Q: How does a nanobody grip a surface where greasy side chains lie among acids and bases? That is the problem posed by this site on a bacterial HPr domain-containing protein.

The target sequence is: MIERTATIQNSHGIHCRPSAVIIKASAAYPGEILVTAENGQCDLRSVMQLIALGLRQGSRVTIRVTGPDEEAFCGRLVELFETRFDFPPRAEGDRPADSLGAFA

The starting nanobody is: EVQLVESGGGLVQPGGSLTLSCAASGSLFRILLDAWYRQAPGKKRELVAGIYVGSLTEYMDSVKGRFTISRDNAKNSVYLQMNSLRAEDTAVYYCASQLRVGSERSDYWGQGTLVTVSS

The predicted pose of the binder on its target:
Amino acid sequence: MIERTATIQNSHGIHCRPSAVIIKASAAYPGEILVTAENGQCDLRSVMQLIALGLRQGSRVTIRVTGPDEEAFCGRLVELFETRFDFPPRAEGDRPADSLGAFA
Amino acid sequence: EVQLVESGGGLVQPGGSLTLSCAASGSLFRILLDAWYRQAPGKKRELVAGIYVGSLTEYMDSVKGRFTISRDNAKNSVYLQMNSLRAEDTAVYYCASQLRVGSERSDYWGQGTLVTVSS
């Protein structure tokens, strides 16, 4: 069993798309996974459960892994949770992900 | 300093193929995420494909089965193989990379390469 912490770096947090990536990364892992956040836990087997944790930029999680190559796999999960999935705008005037433009 | 240089864009007929390349120059970095984005005139930029540490990939739905992202770490390059191209794929394609240099994560963008799919 290995346990590590990760701090969410993505500006829009772990929304639907990052959640799908993280779940996909975990799908073939045969061991046990537990992600614990301030408001709940999930085992990375359901995109909806991961989204429900409501992880925002700066949120902290504890990732526990038990199984084959647990240290390497846990390290990869930490890197994924800390990935900045939403690249910042390339040029002035780039819009964020599909917004209504209602920021005005 | 890291620079990303895209190449491989051009004019191609519907149903055709192109391979886009993105070469990262510089030294002493670790690639965490490479992505291809595209932006058509009058539309917002959209994620086309991404490749993560451990070679995990993602694709937007409309390109699944037609586009393939890959990475050659020896050349610090990421590729987008685009097959069965459609008029809707016309856009400027940009590569983006999230790199670790020492303890820091930094985001980089290329300047873009134009892909035109037209009869």

A: It has to cover the nonpolar groups while leaving the charges either paired or in water. Every structure here is a prediction, and each verdict on binding is calculated from the modelled interface, not measured. Numbering runs sequentially along each chain, without an antibody scheme.

Q: Each design builds on the best so far, the parent. What does R105Y do in CDR3, where the arginine forms salt bridges with target E79 and E82?

A: Predicted affinity is about level, so the parent stays. The tyrosine meets target Q9 and hydrogen-bonds to E82. Binder L32 reaches target E79, but contacts with target R17, K24 and R90 drop out, so gains and losses may cancel.

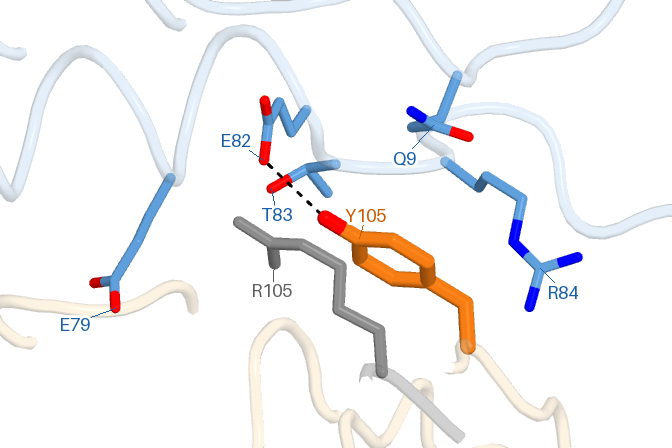
R105Y is shown with the old side chain gray, the new one orange, and target Q9, E79, E82, T83 and R84 blue. Only one of the repeated predictions is pictured each time, with dashes for its possible hydrogen bonds; the text goes by what most predictions agree on, which may be fewer bonds.

Q: In CDR1, L33 rests against target T83 and F87. What about L33I?

A: Computed binding goes down. No reliable bound arrangement emerges; perhaps branching next to the backbone fits this spot poorly.

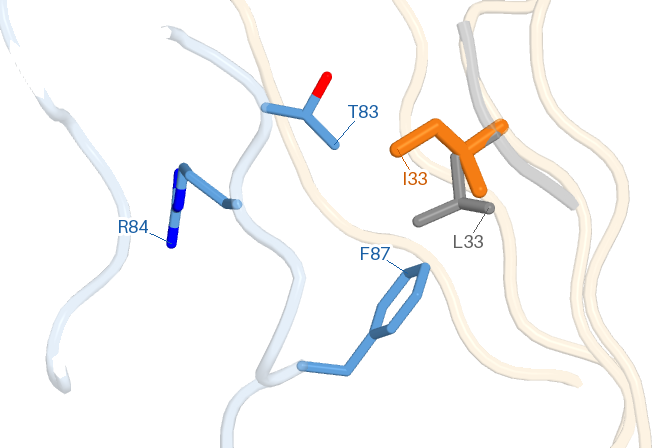
L33I is overlaid on the parent's pose beside target T83, R84 and F87.

Q: E58 in CDR2 forms a salt bridge with target R17. How does E58R fare?

A: It is computed to be strongly unfavorable, and the nanobody's placement becomes uncertain. The reversal probably turns attraction to R17 into repulsion.

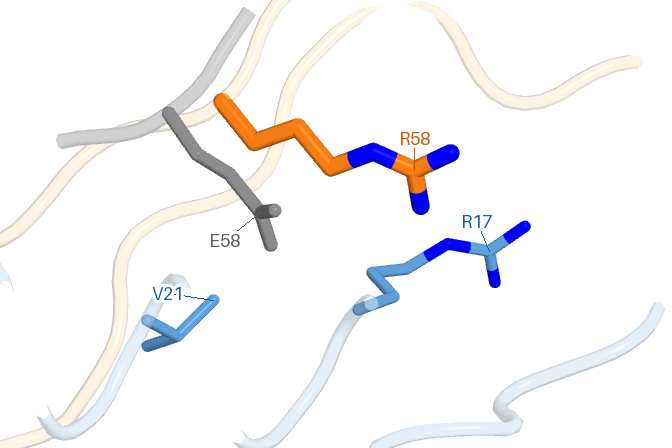
E58R appears with target R17 and V21.

Q: Also in CDR2, Y52 hydrogen-bonds to target R17 and lies against V21, L80 and F85. What happens with Y52A?

A: Predicted affinity decreases sharply, with no trustworthy model of the complex. A methyl group likely leaves that hydrophobic patch uncovered.

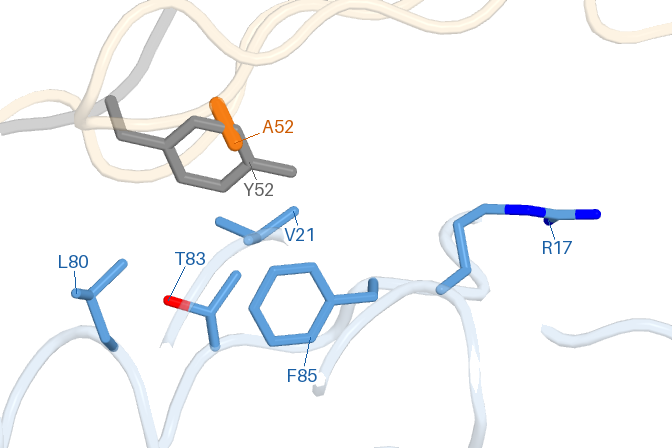
Y52A is drawn with target R17, V21, L80, T83 and F85.

Q: And Y52I, facing the same residues?

A: Computed binding goes far down, and the binding mode is unresolved. Isoleucine is hydrophobic, but presumably lacks the ring's reach and flat face.

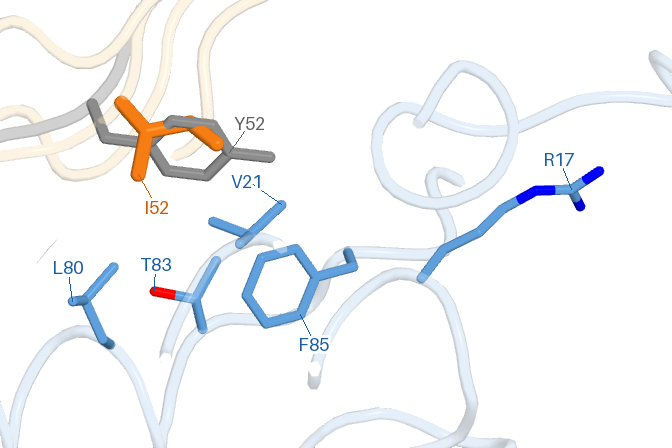
Y52I is shown among target R17, V21, L80, T83 and F85.

Q: What does Y52V do at that patch?

A: This change is also computed to be very unfavorable. The complex is again poorly defined, consistent with valine filling too little of the tyrosine's space.

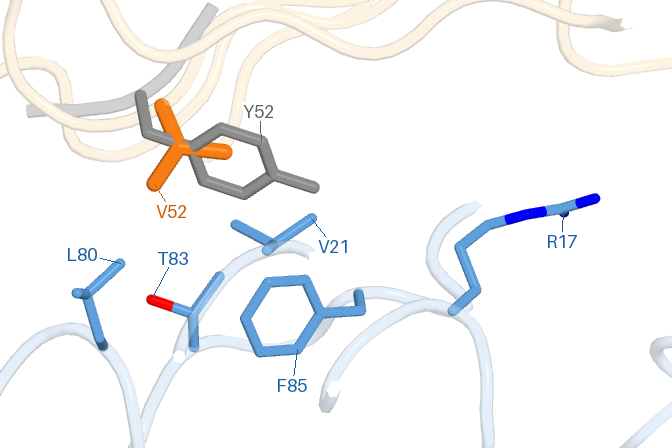
Target R17, V21, L80, T83 and F85 are drawn around Y52V.

Q: Back at the binder leucine touching target T83 and F87, what comes of L33E?

A: A large decrease in predicted affinity follows. There is no dependable structure to inspect, but a carboxylate against phenylalanine would probably shed water without gaining a partner.

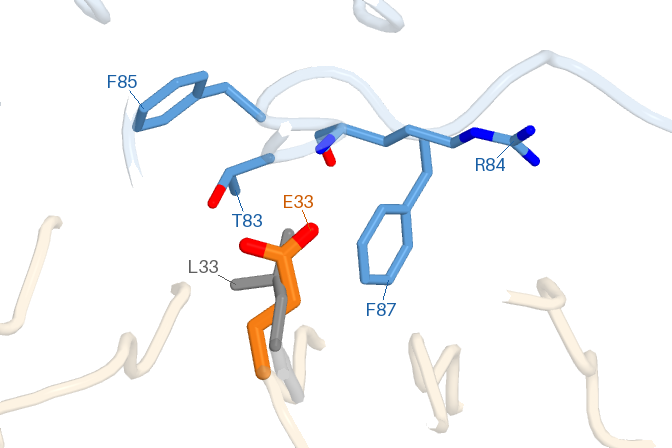
L33E appears beside target T83, R84, F85 and F87.

Q: R30 in CDR1 only grazes target E79. What is the effect of R30F?

A: Computed binding goes down, and the nanobody has no clear placement. So faint an original contact does not explain the result.

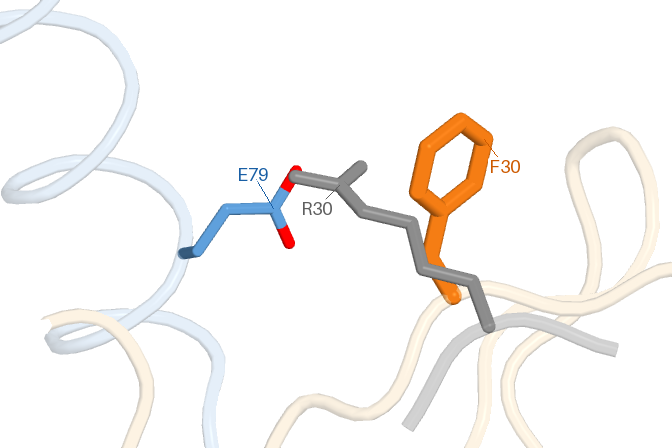
R30F is shown with target E79.

Q: Q98 in CDR3 hydrogen-bonds to the backbone of target R84 and touches both R84 and F87. How about Q98G?

A: Predicted affinity decreases steeply, leaving no convincing complex. Glycine removes the side chain behind those contacts and may loosen the loop too.

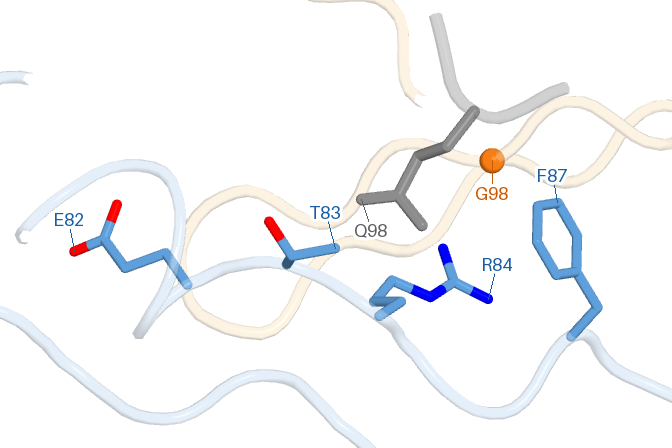
Q98G is laid onto the parent's pose with target E82, T83, R84 and F87.

Q: L56 in CDR2 leans on V21, K24 and A25 of a target helix. What does L56V give?

A: It is computed to be favorable, and this design becomes the parent. Valine keeps target K24 and A25 but releases V21, while binder Y52 gains target T83. A shorter side chain may let the loop settle more comfortably.

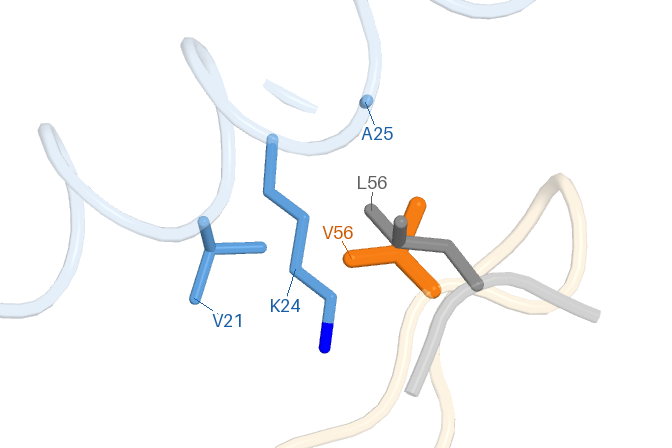
L56V is drawn beside target V21, K24 and A25.

Q: In this parent, binder R30 makes a salt bridge with target E79. What happens with R30N?

A: Predicted affinity increases, so R30N is carried forward with L56V. The asparagine has no persistent target contact, so the contacts do not explain the gain. A small polar residue may simply suit this loop better than arginine or phenylalanine.

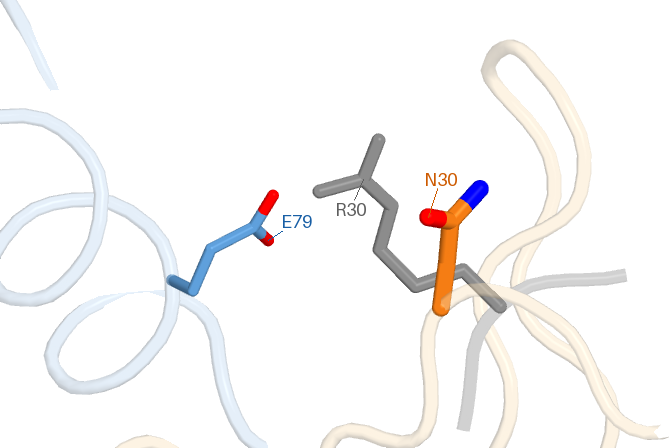
R30N appears with target E79.

Q: Binder R105 now pairs with target E82 and sits near the positive target R84. What does R105Y do here?

A: Computed binding goes up greatly, making this the new parent. Tyrosine lies against target Q9 and R84 and hydrogen-bonds to the E82 backbone. Binder L32 gains target T83, while binder R100 loses its salt bridge to target E79.

The ring plausibly replaces repulsion with packing. In the starting design, where this change is neutral, the arginine also pairs with target E79, so it may have more to lose there.

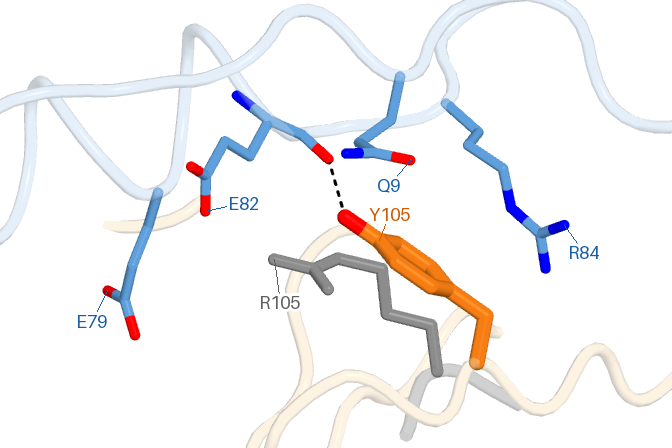
R105Y is shown with target Q9, E79, E82 and R84.

Q: With that tyrosine touching target Q9, E82 and R84, what about Y105P?

A: The change is computed to be highly unfavorable. Proline only brushes target E82 and R84, and the nanobody shifts. It picks up contacts with target V21, R76 and P88, but binder Y52 leaves target L80 and binder T57 loses its hydrogen bonds to target K24. Both the missing aromatic ring and a constrained backbone could contribute.

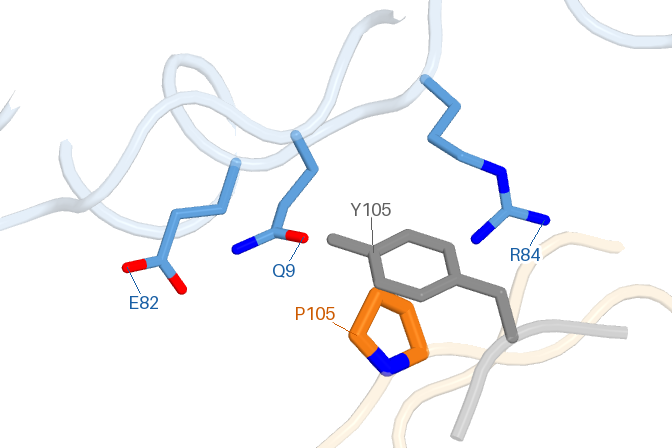
Y105P is drawn with target Q9, E82 and R84.

Q: Binder E58 now touches target V21 as well as pairing with R17. How does E58V do?

A: Predicted affinity decreases markedly. Valine holds no lasting contact, and the nanobody moves. Binder V56 gains target V21, but binder L33, Y52 and T57 lose contacts with target T83, L80 and K24, respectively. Together with E58R, this suggests that the salt bridge helps position CDR2.

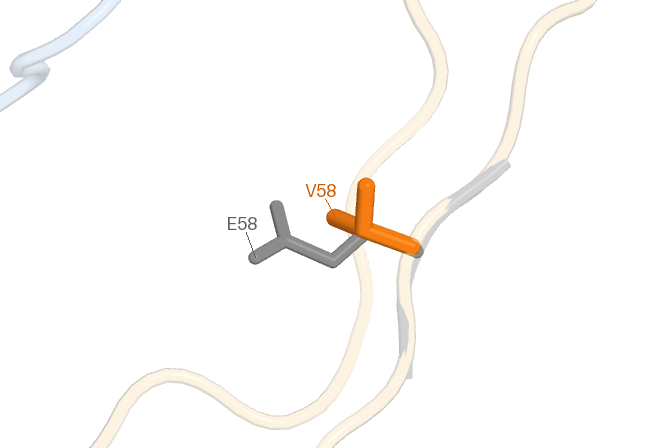
E58V is shown with the parent laid onto the new pose and no target residue near enough to draw.

Q: Binder L33 still sits against target T83 and F87. What follows from L33F?

A: Computed binding goes down a long way. The ring merely skims target T83, while binder L32 loses that same threonine and binder V53 loses target E79. Since isoleucine and glutamate also fare worse, the position seems to need leucine's shape as well as its nonpolar character.

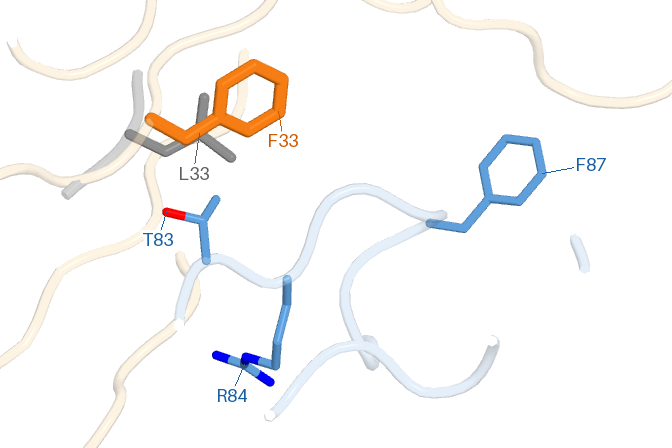
L33F appears with target T83, R84 and F87.

Q: Binder Y52 now contacts target V21, L80, T83 and F85. What does Y52N do?

A: It is computed to be strongly unfavorable, with no well-defined binding mode. Asparagine can hydrogen-bond but, like alanine, isoleucine and valine, probably cannot replace the broad ring.

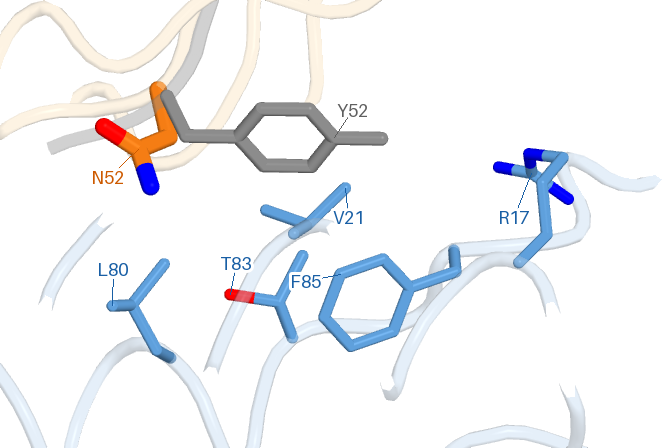
Y52N is overlaid on the parent's pose with target R17, V21, L80, T83 and F85.

Q: Which design is best overall?

A: The one combining L56V, R30N and R105Y. Its predicted affinity is far above that of the start, and its interface is modelled with confidence.

Its sequence is: EVQLVESGGGLVQPGGSLTLSCAASGSLFNILLDAWYRQAPGKKRELVAGIYVGSVTEYMDSVKGRFTISRDNAKNSVYLQMNSLRAEDTAVYYCASQLRVGSEYSDYWGQGTLVTVSS

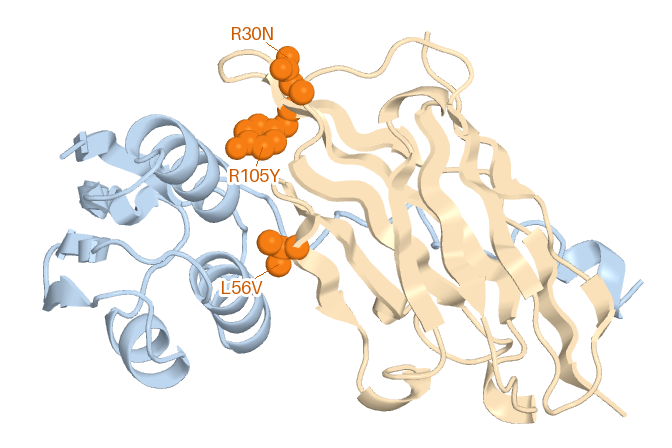
The whole final complex shows the target in pale blue, the binder in pale orange, and side chains differing from the start as orange spheres.

Q: What does this target want from a binder?

A: The predictions favor closely fitted nonpolar contacts: binder Y52 over target V21, L80, T83 and F85, and binder L33 against target T83 and F87. Binder Y37, A96 and W109 also surround target F87, though no design tests them. For polar support, the predictions favor an acid at binder 58 facing target R17, and glutamine at binder 98 reaching the target R84 backbone.

Elsewhere on the binder, they favor compact valine at 56, small polar asparagine at 30 and, with those present, tyrosine at 105 against target Q9 and R84. They disfavor shrinking the ring at 52, reshaping or charging 33, removing the acid at 58, and placing phenylalanine at 30, glycine at 98 or proline at 105.